Mutating a nanobody against a bacterial DUF3630 family protein

The target was a bacterial DUF3630 family protein, possibly just one domain of it. Its site spanned several strands, nearby loops and the end of a helix, mixing acidic side chains with aromatic ones. All binding effects described here come from predictions on modelled structures, not from measurements.

Target sequence: MYVELEVDQEFAAICKQIKEENKSEAEWRLIESDSMFQTENYEGGFDATEMEFCFSYYDAAGREYWFQLPLAQVQEIAAGKSLKLYLREAEK

Starting nanobody (VHH) sequence: QVQLQESGGGSVQAGGSLKLSCAASGRTSSIGRMGWFRQAPGQDREFVATISGIGYTYYADSVKGRFTISRDNAKNTGYLQMNSLKPEDTAVYYCAARLSFRYSDITEFDYWGQGTQVTVSS

Predicted starting complex, target first:
């Protein structure tokens, strides 16, 4: 089951932070998959195996959701494009 | 690439308390979720608690309300506060950690410590 979430200012700030690193996908792949981006309700980083950024979102009840975005979509969000995120609830 | 070292285990009387620590070293910037498991002799390893990189927690039913997981990201250290201990809590306790980028479920972990013994006597 998927939950839709509009990109909010909190997640957009992560996307801007990633854009400020000014790295291509090849450069993200070469860093040791140890970059972590964290805010109040989001955390995540680049998954060099899947070549996508992987994130958790936590709602007000503390439920965890997962979503992935390729670098191109992260850059679109950083540039101010409105996008919907499609989240799946974390497996327990 | 990540090494975990548990400490704080020991022997206590039933009803007592212990606080376990898990110090991480190596490439600690990649650590997202941390967790605690335990294994009693002759039993399978049992999930105890997990904490996300930003502090969201989940507990096994058998410890909920008695144990508290926490972490200090500046020190790369996780903790398990164990209160109201019972003889049934006797086990080797293992710290675990996962890379933030590998999501399958919240109880799946990449790195494991060697364990610390907790013994609760009546």
């Amino acid at each position: 089951m998927y939950v839709e979430l509009e990109v909010d200012q909190e997640f957009a700030a992560i996307c801007k932070q990633i854009k400020e690193e000014n790295k291509s996908e090849a450069e993200w792949r070469l860093i040791e998959s140890d970059s972590m981006f964290q805010t109040e309700n989001y955390e995540g980083g680049f998954d060099a195996t899947e070549m996508e950024f992987c994130f958790s979102y936590y709602d007000a009840a503390g439920r965890e959701y997962w979503f992935q975005l390729p670098l191109a979509q992260v850059q679109e969000i950083a540039a101010g494009k409105s996008l919907k995120l499609y989240l799946r609830e974390a497996e327990k | 690439q990540v090494q975990l070292q548990e400490s704080g285990g020991g022997s206590v009387q039933a009803g007592g308390s212990l606080k376990l620590s898990c110090a991480a070293s190596g490439r600690t910037s990649s650590i997202g979720r941390m967790g605690w498991f335990r294994q009693a002799p002759g039993q399978d390893r049992e999930f105890v608690a997990t904490i996300s990189g930003i502090g969201y927690t989940y507990y096994a039913d058998s410890v909920k309300g008695r144990f508290t997981i926490s972490r200090d990201n500046a020190k790369n250290t996780g903790y398990l506060q164990m209160n109201s201990l019972k003889p049934e809590d006797t086990a080797v306790y293992y710290c675990a950690a996962r890379l933030s980028f590998r999501y399958s479920d919240i109880t799946e972990f990449d790195y494991w410590g060697q364990g610390t013994q907790v013994t609760v006597s009546s």

Residues are numbered sequentially along each chain, not by an antibody scheme. Each mutant was made from the best design so far and compared with it, and every mutation was in the nanobody.

The first mutant was G53D+D105Y. In CDR2, Gly53 hydrogen-bonded through its backbone to the target's Glu43, while Asp105 in CDR3 lay against the like-charged target Glu91. Predicted binding was greatly reduced, and no reliable complex emerged. Tyr105 removed one pairing of negative charges, but Asp53 may have created another beside Glu43.

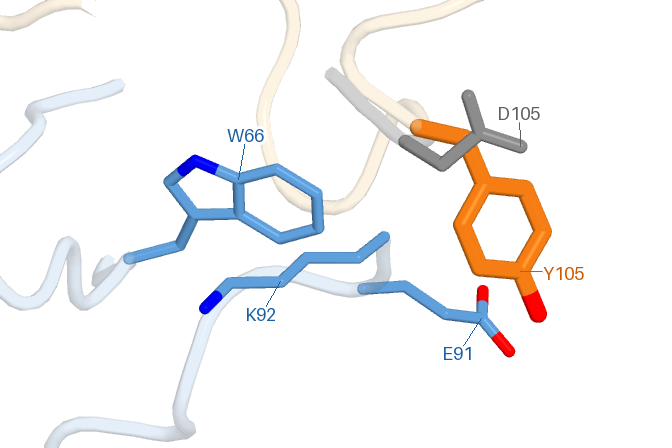
D105Y laid onto the earlier pose near target Trp66, Glu91 and Lys92, with the old side chain gray, the new one orange and target residues blue. Each close-up shows one of several predicted models, with close polar atoms joined by dashes; the text goes by what most predictions agree on, which may be fewer bonds.

Next came R33Q+G53Y, replacing CDR1's Arg33, which formed a salt bridge with target Glu64, and again Gly53 beside target Glu43. By the model, this mutant was far less likely to bind. Its placement was uncertain, but neutral glutamine cannot keep a salt bridge, a plausible cost on an acidic surface.

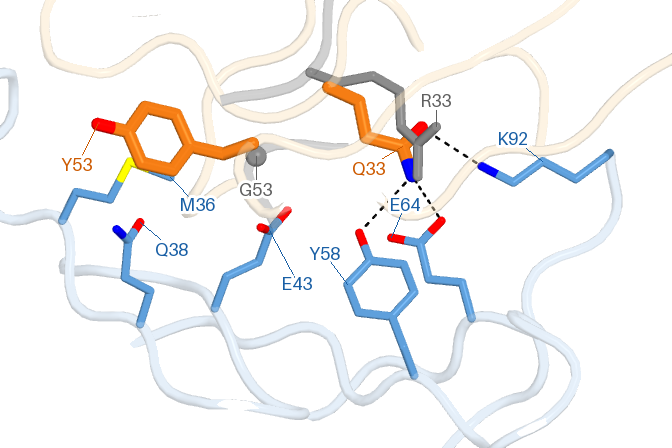
R33Q+G53Y with target Met36, Gln38, Glu43 and Glu64.

G53H+F101Y paired another change at the Glu43 contact with one at CDR3's Phe101, which rested on the target's Gly44 and Gly45. Predicted affinity decreased sharply, leaving no dependable pose. Glycines expose a flat stretch of strand that suits a ring, and an added hydroxyl may have been hard to accommodate there, although His53 could also have been responsible.

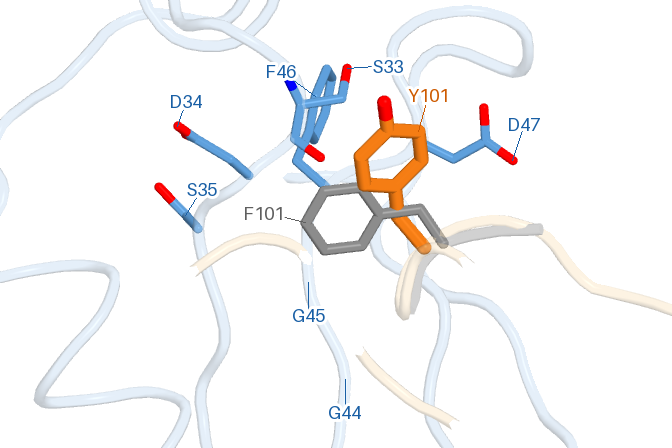
F101Y laid onto the earlier pose near target Gly44, Gly45 and Phe46.

S52A+I54K+D105S altered Ser52, which grazed target Glu43 and Tyr58; Ile54, which nestled among target Gln38, Asn41, Glu43 and Tyr58; and Asp105, beside target Glu91. The result was a large reduction in predicted binding, with no settled pose. Lysine might seem suited to an acidic target, but it probably fitted poorly where a compact, branched hydrocarbon had been.

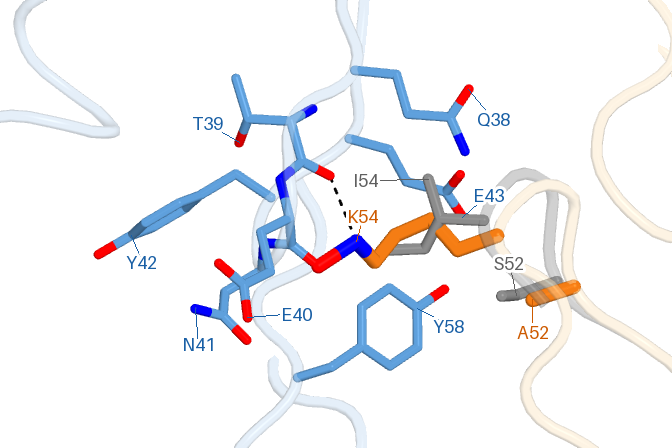
I54K and S52A with target Gln38, Asn41, Glu43 and Tyr58.

In S30Y+S52R, the residues replaced were Ser30, a CDR1 contact with target Asp34, and Ser52, at the fringe of target Glu43 and Tyr58. The model found binding much less likely and could not place the nanobody reliably. Both serines had given way to far larger residues, so crowding was a possible cause.

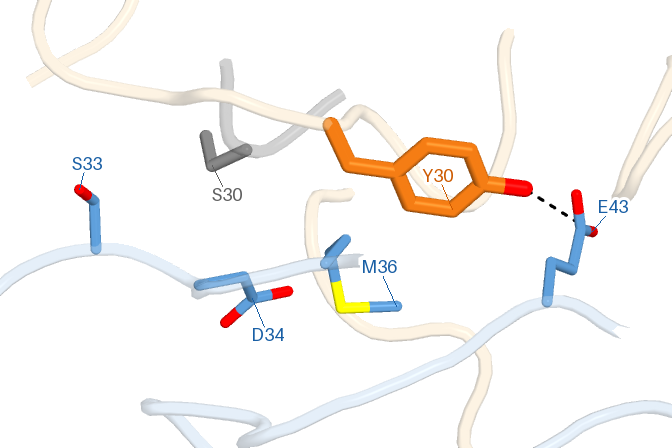
S30Y with target Ser33, Asp34 and Met36.

I54L+Y56R changed two CDR2 residues that leaned on the target's Tyr58. Tyr56 also touched target Gly62 and hydrogen-bonded to target Asn41. Predicted affinity decreased steeply, and the pose was unresolved. Leucine branches differently from isoleucine and arginine lacks an aromatic ring, so either could have spoiled a close fit.

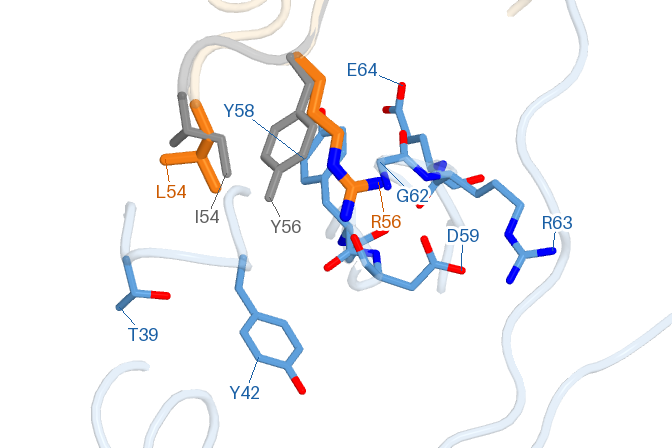
I54L+Y56R laid onto the earlier pose near target Tyr58, Gly62 and Glu64.

R27N+I106D involved two separate loops. Arg27 in CDR1 made a salt bridge with target Glu32, while Ile106 in CDR3 shared a backbone hydrogen bond with target Glu91 and lay against target Lys92. Predicted binding was heavily reduced, with no trustworthy complex. Losing a positive charge and gaining a negative one may have been unfavorable among so many glutamates.

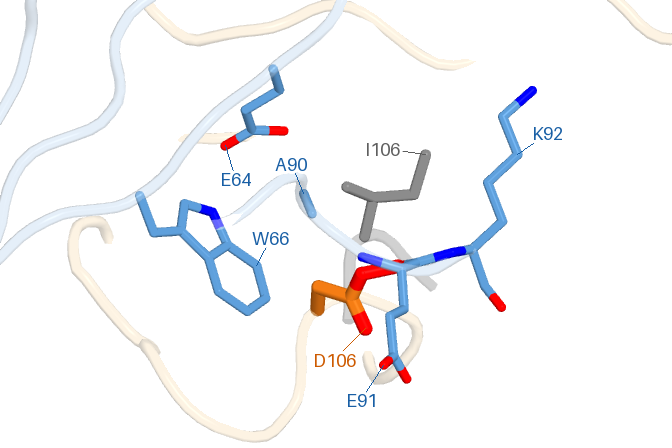
I106D with target Glu64, Glu91 and Lys92.

G32V+S52Y+Y56S replaced Gly32, which brushed target Met36, along with the lightly engaged Ser52 and Tyr56, the partner of target Asn41, Tyr58 and Gly62. Binding became far less likely, by the model. No clear pose showed why, but the mutant added bulk at two small positions while removing a well-connected ring.

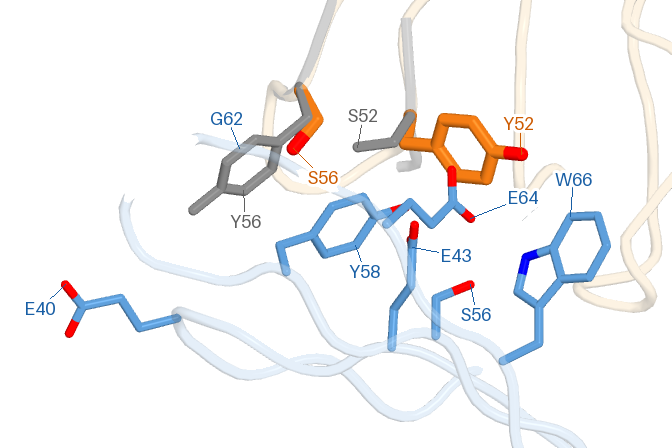
S52Y and Y56S laid onto the earlier pose near target Glu43, Tyr58 and Gly62.

I54F+Y56F put phenylalanine at both CDR2 positions touching the target's Asn41 and Tyr58. A large decrease in predicted affinity followed, and no convincing arrangement was found. Phe56 lacked the hydroxyl that probably bonded to Asn41, and Phe54 may have been too broad for the space isoleucine had filled.

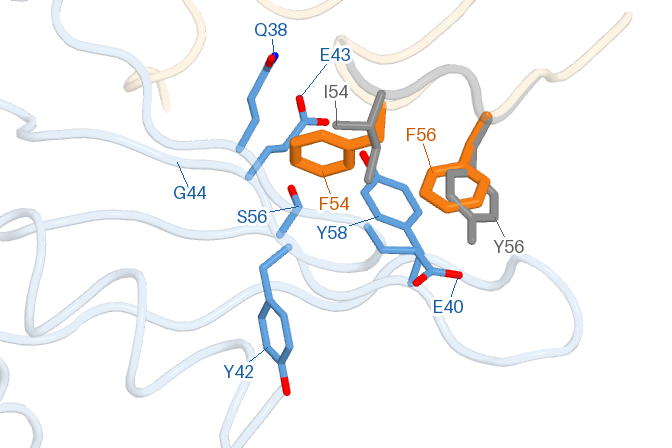
I54F+Y56F laid onto the earlier pose near target Gln38, Glu43 and Tyr58.

S30R+I54A changed Ser30, next to target Asp34, and Ile54, in its niche by target Gln38 and Tyr58. Predicted binding was much reduced, without a stable placement. Whatever attraction arginine offered Asp34, alanine would have left much of that niche empty.

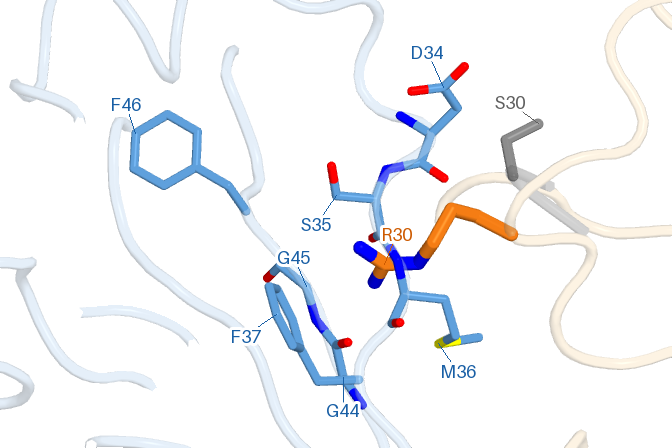
S30R laid onto the earlier pose near target Asp34, Ser35 and Met36.

G53Y+F101Y+Y103W enlarged Gly53 by target Glu43, Phe101 over the target's glycine pair, and Tyr103, which lay against target Cys54 and Trp66. The model rated this mutant far less likely to bind and gave no firm pose. Three enlargements together may have held the surfaces apart, though none could be singled out.

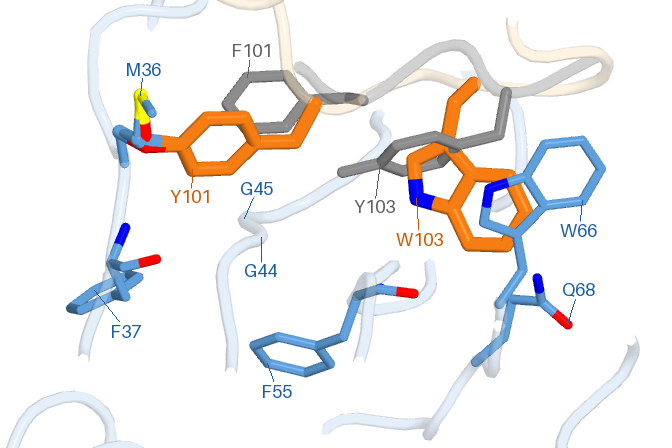
F101Y and Y103W with target Gly44, Gly45 and Trp66.

S52G+Y56F trimmed Ser52, near target Glu43, and Tyr56, hydrogen-bonded to target Asn41. Predicted affinity decreased greatly, and the binding mode was uncertain. So small a change suggested that at least one of the two hydroxyls mattered, or that glycine made CDR2 too flexible.

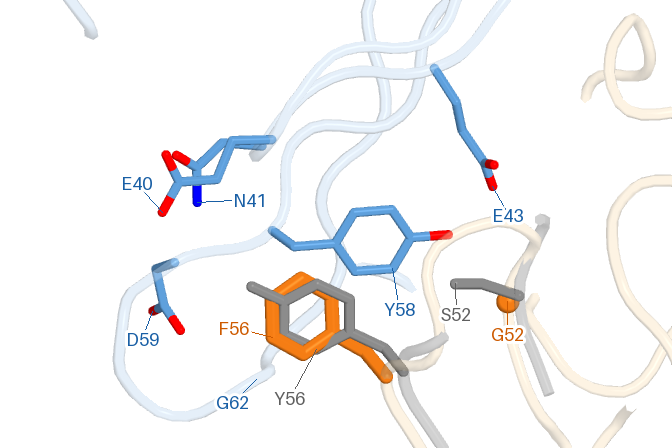
Y56F and S52G with target Asn41, Glu43 and Tyr58.

S104F+I106T changed two CDR3 residues: Ser104, which only skimmed target Trp66 and Glu91, and Ile106, the partner of target Glu91 and Lys92. Predicted binding was reduced. Phe104 made no more contact than serine had, and Thr106 kept the backbone bond to Glu91 but no longer rested on Lys92. The nanobody's Ser29 lost its hydrogen bond to target Asp34, and its Phe101 traded target Gly45 for Phe55. The smaller, more polar threonine may have given up useful contact that Phe104 did not repay.

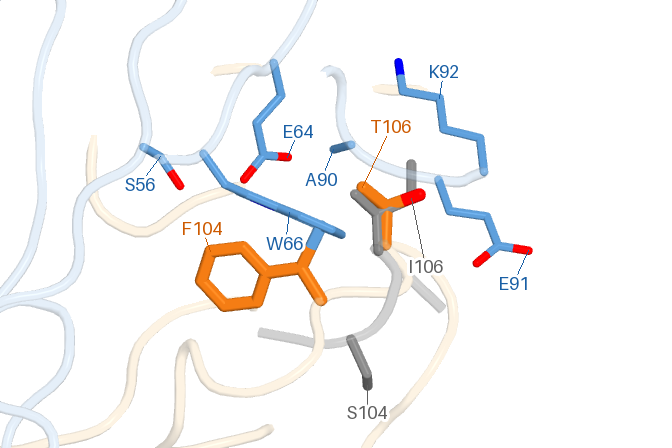
I106T and S104F with target Trp66, Glu91 and Lys92.

S29N+Y103M+D105H replaced Ser29, hydrogen-bonded to target Asp34, Tyr103, against target Cys54 and Trp66, and Asp105, beside target Glu91. Binding was much less likely, by the model. With no credible pose, there were no contacts to explain it. As in the earlier mutants that changed Asp105, removing that like charge was not enough to produce a gain.

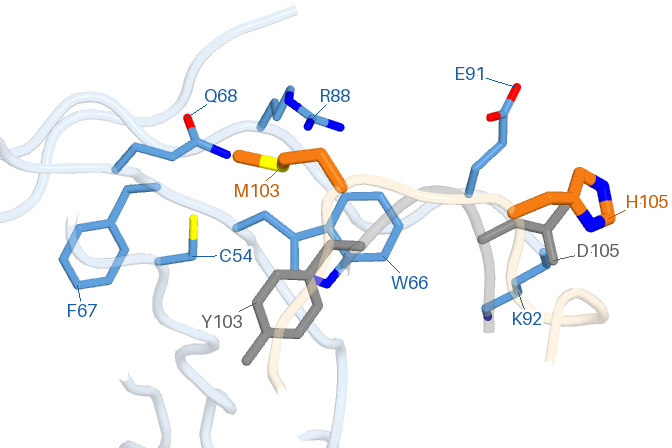
Y103M and D105H laid onto the earlier pose near target Cys54, Trp66 and Glu91.

Y103G+S104D removed Tyr103's ring from target Cys54 and Trp66 and changed Ser104, in slight contact with target Trp66 and Glu91. Predicted binding was improved, and this mutant replaced the starting nanobody as the best design so far. Gly103 formed a backbone hydrogen bond with Glu91, and Asp104 settled against Trp66. The nanobody's Phe101 reached target Glu43, while its Arg102 gained contact with target Cys54 and a salt bridge to target Glu50. CDR3 appeared to have reseated itself, although either mutation could have driven the shift.

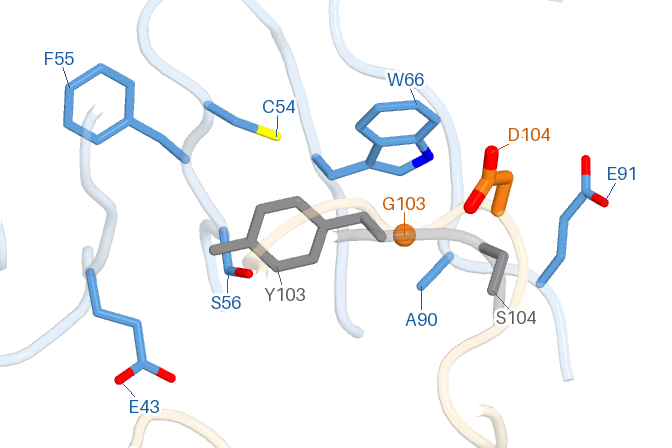
Y103G+S104D with target Cys54, Trp66 and Glu91.

S29M+G53L was built on that design, in which Ser29 now only brushed target Met36 and Gly53 still bonded to target Glu43. Predicted affinity increased, and both mutations were carried forward. Met29 lightly touched target Ser33 and Asp34. Leu53 kept the backbone bond and added contact with target Met36, Gln38 and Glu43, which may have helped by burying more surface. Position 53 could therefore hold a side chain, at least with this CDR3, so the earlier losses could not simply be blamed on giving up glycine.

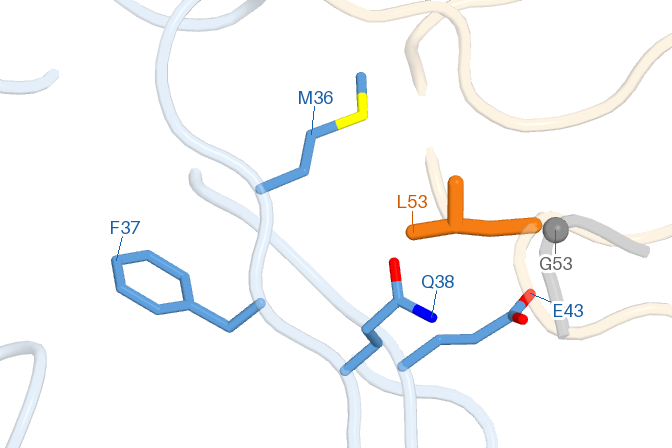
G53L with target Met36, Gln38 and Glu43.

G32A+L53G+G103Y changed Gly32, at the edge of target Met36, and restored two original residues. It replaced Leu53, with its contacts to target Met36, Gln38 and Glu43, and Gly103, with its backbone bond to target Glu91. The model judged it more likely to bind, making it the best design so far. Ala32 had no persistent target contact, Gly53 kept only the backbone bond, and Tyr103 just grazed target Trp66.

The gains appeared elsewhere in CDR3. Phe101 formed a backbone hydrogen bond to target Trp66 while leaving target Gly45, and Arg102 left Trp66 and made a salt bridge with target Asp47. The mutated residues' own contacts did not explain the improvement, which may have come from a change in loop shape.

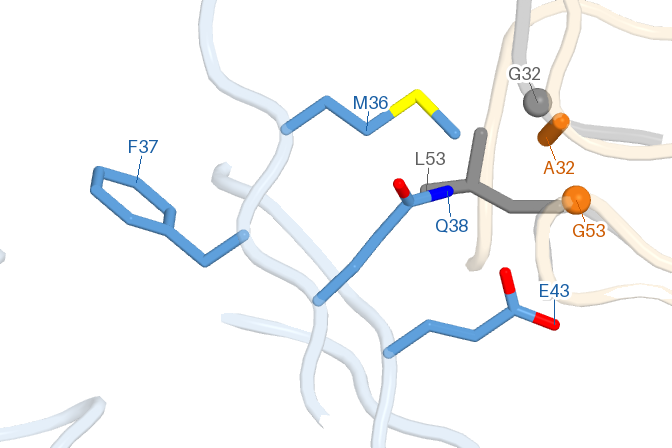
L53G and G32A with target Met36, Gln38 and Glu43.

That mutant was the best overall. It differed from the starting nanobody only by S29M+G32A+S104D, yet its predicted binding was greatly improved and its interface was modelled with confidence. None of the three mutations was tested alone.

Final nanobody sequence: QVQLQESGGGSVQAGGSLKLSCAASGRTMSIARMGWFRQAPGQDREFVATISGIGYTYYADSVKGRFTISRDNAKNTGYLQMNSLKPEDTAVYYCAARLSFRYDDITEFDYWGQGTQVTVSS

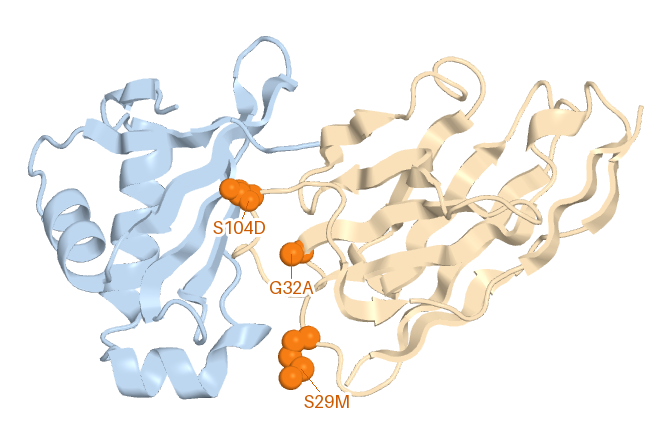
The final complex, with the target pale blue, the nanobody pale orange and side chains that differ from the start as orange spheres.

Against this target, the predictions favor keeping the original CDR2. That means a small hydroxyl side chain at Ser52 and the backbone of position 53, both bonding to target Glu43, a branched hydrophobic Ile54 among target Gln38, Asn41, Glu43 and Tyr58, and Tyr56 with its ring on target Tyr58 and its hydrogen bond to Asn41. Position 53 accepted glycine or leucine. From CDR1, a positive Arg33 pairs with target Glu64 and hydrogen-bonds to target Tyr58.

In CDR3, the predictions favor a nonpolar ring at Phe101 against target Met36, Glu43, Gly44 and Cys54, with Ser100 and a positive Arg102 engaging target Asp47. Asp104 lies against target Trp66, forms a salt bridge with target Arg88 and bonds backbone to backbone with target Glu91. A hydrophobic Ile106 also bonds to that backbone and, with the nanobody's Thr107 and Tyr58, covers target Lys92.

The modelled results argue against replacing nanobody residues 33, 52, 54, 56, 101 or 106, though all were changed only in combinations. They also caution against judging by charge alone, since the best design kept both Asp104 and Asp105 near target Glu91. Its predicted gain came with a preserved CDR2 and a CDR3 that had settled into new backbone bonds and salt bridges.